How does a binder grip a site where exposed backbone and patches of hydrocarbon lie among charged side chains? That was the problem posed by a peptidyl-prolyl cis-trans isomerase from Bifidobacterium, and the binder was a nanobody. The structures and effects I describe all came from computational prediction, not from measurement.

The target sequence: MSVTEAVNFVAADREEAAARFAEVVRYNIRRYMRLTGKLQKDLAKAMGVTRPAVTQMLNGTTKIKLEQLYLAARELGVTVNDLIDDTYYRQDEDFVARMQENEKTVAGNSKPRFFVGLLSETEFVAGHGFEPWTSGL

The starting nanobody: QVQLQESGGGLVQAGGSLRLSCAASGISLSINHVAWYRQTPGKQRERIAIIFRNGNIDYVDSVKGRFTISRDDAKNTMYLQMNSLIPEDTAVYYCNLLNVNVPDGQSFWGRGTQVTVSS

Modelled complex:
Amino acid sequence: MSVTEAVNFVAADREEAAARFAEVVRYNIRRYMRLTGKLQKDLAKAMGVTRPAVTQMLNGTTKIKLEQLYLAARELGVTVNDLIDDTYYRQDEDFVARMQENEKTVAGNSKPRFFVGLLSETEFVAGHGFEPWTSGL
Amino acid sequence: QVQLQESGGGLVQAGGSLRLSCAASGISLSINHVAWYRQTPGKQRERIAIIFRNGNIDYVDSVKGRFTISRDDAKNTMYLQMNSLIPEDTAVYYCNLLNVNVPDGQSFWGRGTQVTVSS
């Protein structure tokens, strides 16, 4: 292995480790949002940024600053250590990978959709924007 | 098995005070989110106060300054001190624990205790 090849290997390893760490943080923020019922608007207010800025952070388009990580943890009722812990990310890693593959497939190779049936109204979040409890059922 | 038991409800005149208790068994309050909800007939159950796992506390505006949520970790018991009660506070009050130590979360509820505030 040449010196150039060894340097490139070390740089790629650091980038992969950092990317995985960032992915764990984004996963945990979304998880604790789901568990607490906090919305992106709540994080935006807590961090002093716009809602689109939160969306970009959670999608990985922009980086999360250290102070923003702390403010997110505080708003979500957890600690920074909870946001960096990869325990639940590892348990869901297979699910997360399948979601990422589905996004690539949908974006690049989607077949035309057509409606075969209507989903149950018990999935109220997907079907109604204005009904108090969209199920009505 | 997890059990939550409320106590301390009853009838009180407007301007009065009550203290609700929620004793938990089978699960620790201190490592979870714990909350008080209330429900009036025909309305959805409303979360009115929460202690987050990190110790932070939130209230809805309608009870800020009048209600105080607290927790005694040694007794595994949560409290709601309710002062300056008004007839609009009449409801069934529920304690709630959200177990955040499982992937999808798990909510546990007490049976509820009636609070009635007479004018």

Numbering ran sequentially along each chain, with no antibody scheme. The nanobody's CDR2 lay along the target's loop at G77 and V78, while CDR3 met helical residues R31, L35 and Y88. This design was our first baseline.

We began with N56R/D58T/P103R. In CDR2, N56 hydrogen-bonded to the backbone of target R74 and D58 paired with target K38; in CDR3, P103 bonded through its backbone to target R31 and packed against Y88. Due to these replacements, the predicted interaction was undermined. No reliable pose emerged, perhaps because added positive charge suited this basic surface poorly.

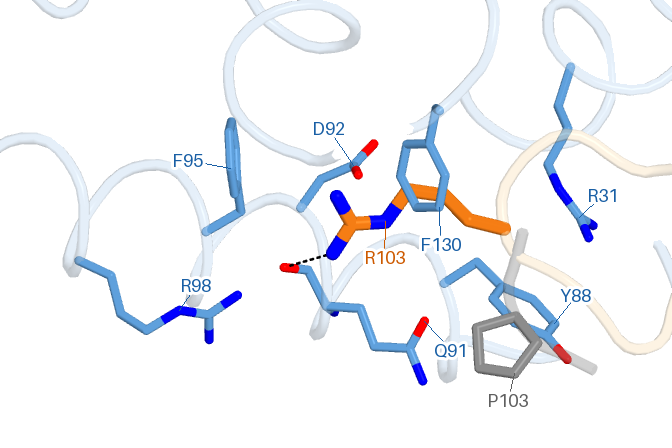
P103R near target R31, Y88 and Q91, with the old side chain gray, the new one orange and target residues blue. Dashes in these pictures mark polar contacts in a single prediction; the discussion ignores those that don't recur across predictions.

D104Y replaced a CDR3 aspartate that formed a salt bridge with target R34. Honestly, this mutant looked like a wash in the predictions. The binder shifted, and the tyrosine packed against and hydrogen-bonded to target D92, perhaps offsetting the lost bridge. The baseline stayed.

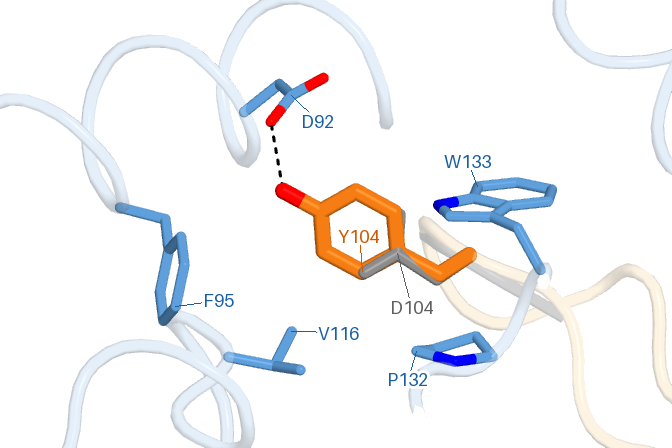
D104Y beside target D92 and F95.

N54W altered a CDR2 residue that nestled against target G77 and V78 and hydrogen-bonded to both backbones. Were the binder to take it on, the expected result would be a large loss of binding. No convincing pose remained; an indole was probably too bulky for so close a fit.

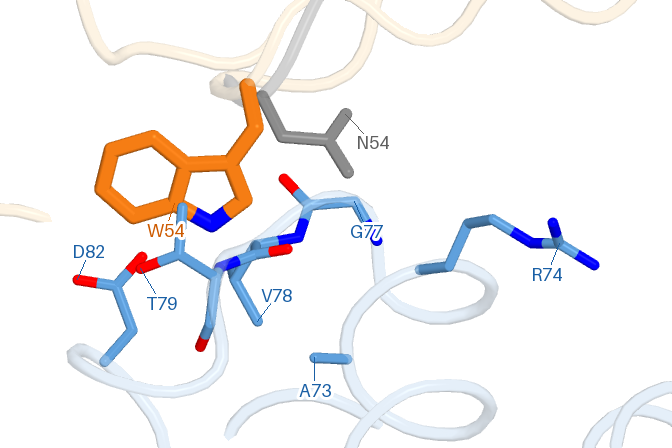
N54W beside target G77, V78 and T79.

P103G removed the ring that rested on target Y88. The replacement compromised predicted affinity, and the binder's placement became uncertain. Glycine keeps the carbonyl that could bond to R31, so the loss likely involved packing or loop stiffness.

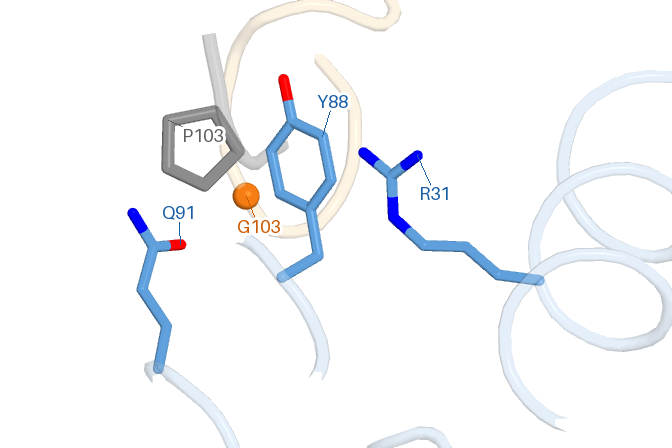
P103G near target R31, Y88 and Q91.

V100L lengthened a CDR3 residue that packed on target L35 and bonded through its backbone to R31. Due to this replacement, the modelled interaction was reinforced. Leucine kept both contacts and reached target Y32, and that extra nonpolar contact apparently outweighed a shift that took binder F52 and D58 away from K38. This became the baseline.

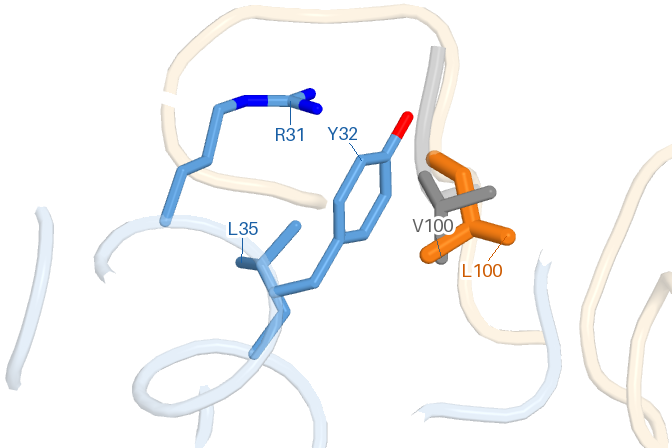
V100L among target R31, Y32 and L35.

In R53M/L98A/P103T, the binder's R53 had bonded to the G77 backbone and paired with target D82, L98 had packed on L35, and P103 on Y88. Honestly, the mutant looked like a big step backward in the model. It had no dependable pose, and with a charge and two packing groups changed together, I could not blame any one.

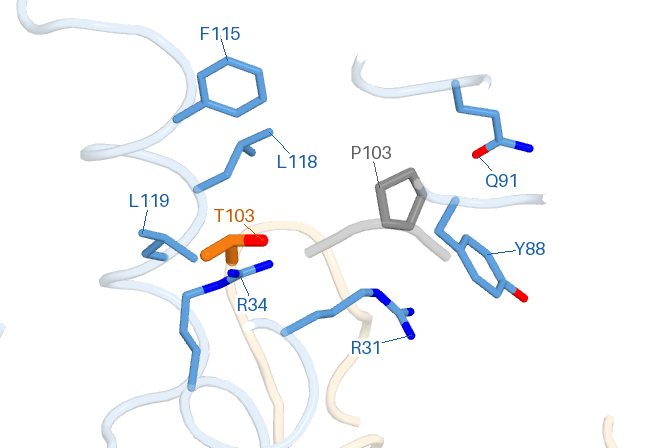
P103T near target R31, Y88 and Q91.

L100A/P103A/G105A trimmed the CDR3 side chains lying on target Y32, L35 and Y88, and added a methyl where G105 grazed L35. Were the binder to adopt these, the predicted result would be a severe loss of binding. It found no settled position, plausibly for lack of nonpolar contact.

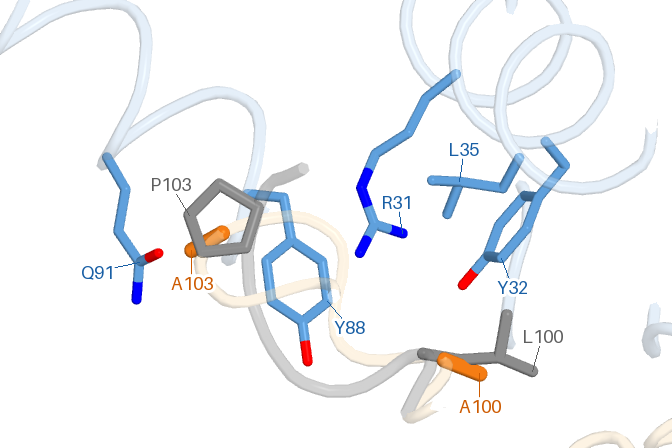
L100A and P103A facing target Y32, L35 and Y88.

D104W revisited the aspartate paired with target R34. This replacement lowered computed affinity. In a shifted pose, tryptophan bonded to R34 through its backbone and packed on target D92, G117 and S120. The new packing apparently did not repay the lost salt bridge, and tyrosine's side-chain bond to D92 had no counterpart.

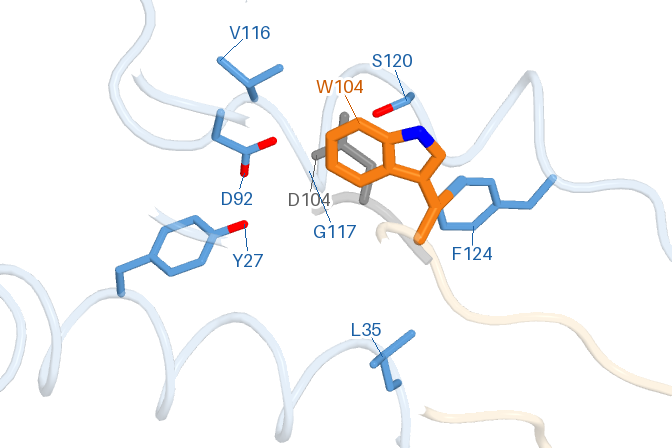
D104W near target D92, G117 and S120.

F52Y/N101S/D104P changed a CDR2 ring lying on target G77, a CDR3 residue whose backbone bonded to Y88, and the partner of R34. Due to these replacements, the predicted interaction was badly undermined. No trustworthy pose appeared. Proline might have distorted CDR3, though this mutant could not isolate that.

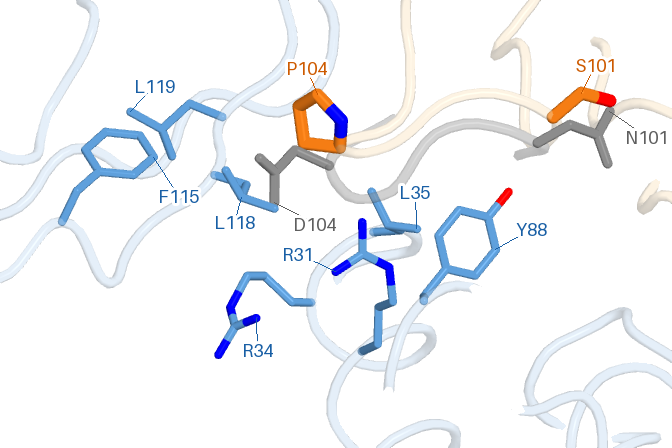
D104P and N101S near target R31, R34 and Y88.

N56E/N101R/V102Y altered three binder residues that hydrogen-bonded to target R74, Y88 and R31, respectively. Honestly, the prediction looked like a long step backward. The complex was poorly defined; larger side chains may have disturbed the CDR3 backbone's approach to R31.

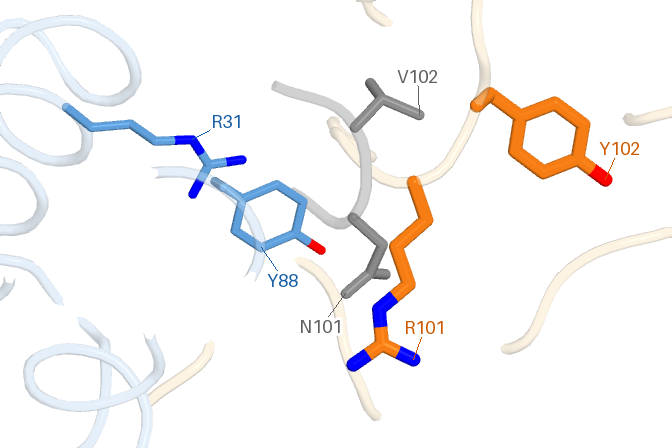
N101R and V102Y beside target R31 and Y88.

L100Y put an aromatic ring where leucine touched target Y32 and L35. Were the binder to accept it, the computed result would be a steep loss of binding. No firm pose survived. Since leucine had outdone valine, I inferred room for a somewhat longer aliphatic chain, but not for a rigid phenol.

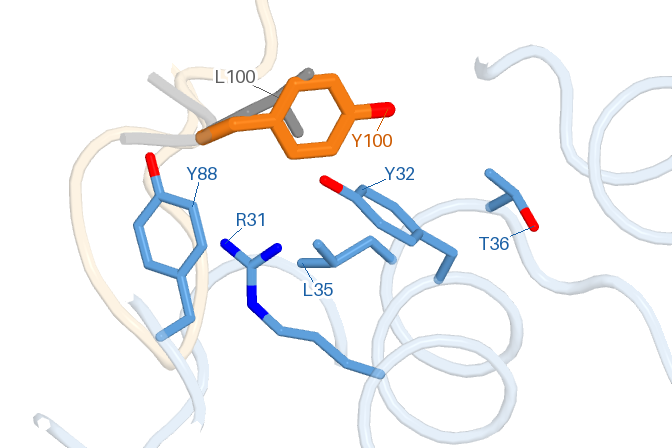
L100Y among target R31, Y32, L35 and T36.

F52Y, now alone, added a hydroxyl to the ring on target G77. The replacement boosted predicted affinity. The pose moved, but tyrosine still packed on G77, so its contacts did not explain the gain. We carried it forward, and learned that it need not have caused the earlier triple mutant's decline.

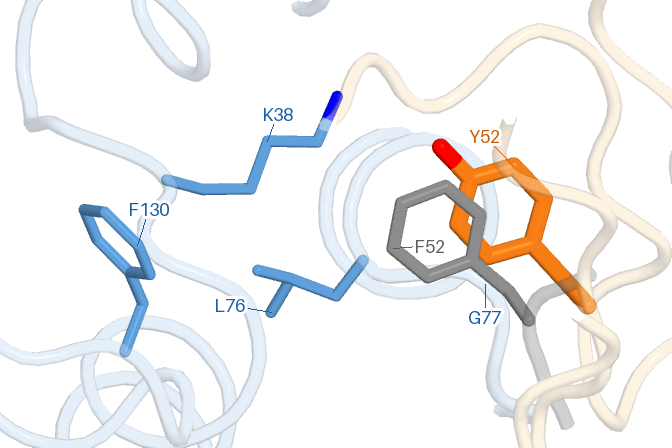
F52Y near target K38, L76 and G77.

Next came H33F/R53K/D58E. In CDR1, H33 now bonded to the backbone of target L76 and packed on G77; R53 held G77 and D82, while D58 had no stable partner. Due to these replacements, the modelled interaction was strengthened. As the binder resettled, F33 packed on target T36 and V78, Y52 reached T36, and K53 kept arginine's contacts. Glutamate, probably through its extra length, restored the K38 salt bridge, despite nearby target E75. All three entered the baseline, with no way to divide the credit.

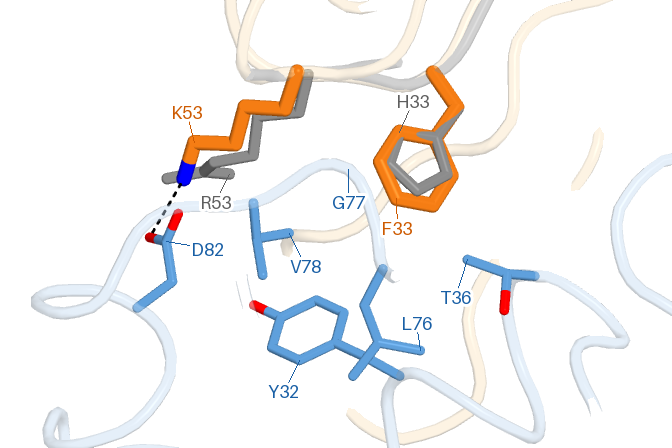
H33F and R53K near target T36, G77, V78 and D82.

N54S/N96I/D104S changed the asparagine against target G77 and V78, a CDR3 residue with no lasting target contact, and an aspartate now only brushing L35 and L119. Honestly, the computed result looked like a step backward. Serine 54 kept the packing but bonded to the backbone of G77 instead of V78, perhaps because it was shorter. I96 and S104 made little or no contact, though they might have affected the loop's shape.

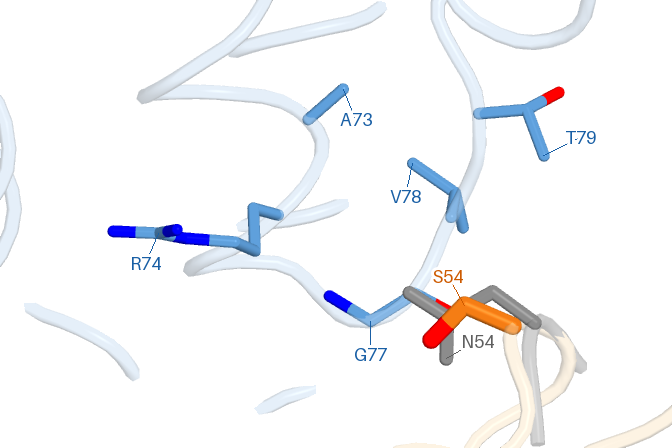
N54S beside target G77 and V78.

F33H/N101S/S107E reverted the ring on target T36 and V78 and changed CDR3 residues that skimmed Y88 and G127. Were the binder to take these on, the expected result would be a major loss of binding. Histidine returned to G77 and Y52 left T36, while S101 still skimmed Y88 and E107 had no steady partner. Lost packing around T36 was a plausible cause, though not an isolated one.

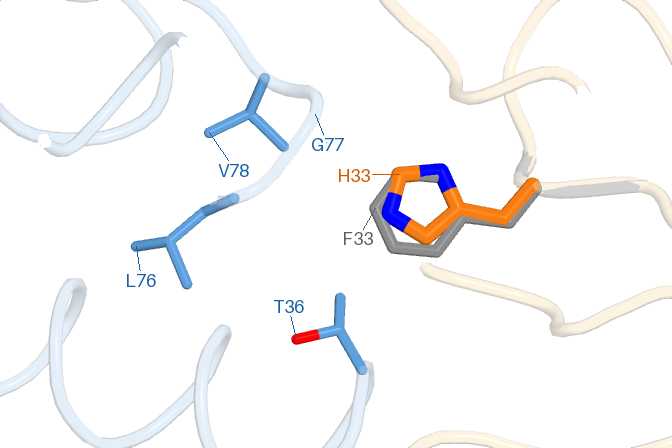
F33H near target T36, G77 and V78.

K53G removed the lysine paired with target D82. The replacement sharply compromised predicted affinity. The backbone bond to G77 survived and L100 regained packing on Y32 and L35, but the shifted binder also lost its contacts from Y52 to T36, N56 to R74 and E58 to K38. The salt bridge had probably helped position all of CDR2.

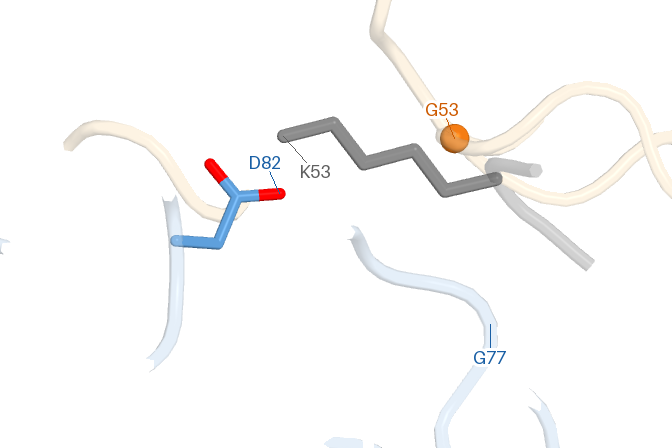
K53G beside target G77 and D82.

The best design therefore carried H33F/F52Y/R53K/D58E/V100L. Its interface was confidently modelled, and it was predicted to bind far better than the start.

Its sequence: QVQLQESGGGLVQAGGSLRLSCAASGISLSINFVAWYRQTPGKQRERIAIIYKNGNIEYVDSVKGRFTISRDDAKNTMYLQMNSLIPEDTAVYYCNLLNLNVPDGQSFWGRGTQVTVSS

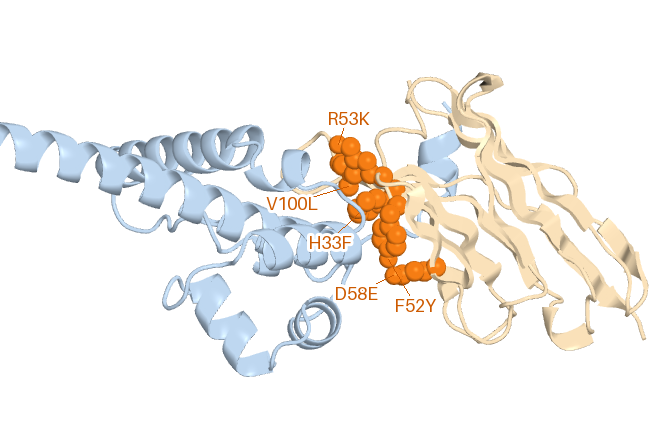
The whole final complex, with the target pale blue, the binder pale orange and side chains that differ from the start as orange spheres.

So what did this target want? In CDR2, the predictions favored tyrosine at 52 over target T36 and G77, a positive side chain at 53 for D82, and compact asparagines at 54 and 56 for the exposed backbone of G77, V78 and R74. Phenylalanine at 33, against T36 and V78, and glutamate at 58, reaching K38, were favored as part of a group.

In CDR3, the favored arrangement offered the backbone of 100, 102 and 103 to target R31, with L98 on L35 and proline at 103 on Y88. Leucine was the preferred residue tried at 100, although its packing varied with the pose. The predictions argued against tryptophan at 54 or 104, tyrosine at 100, and glycine at 53 or 103.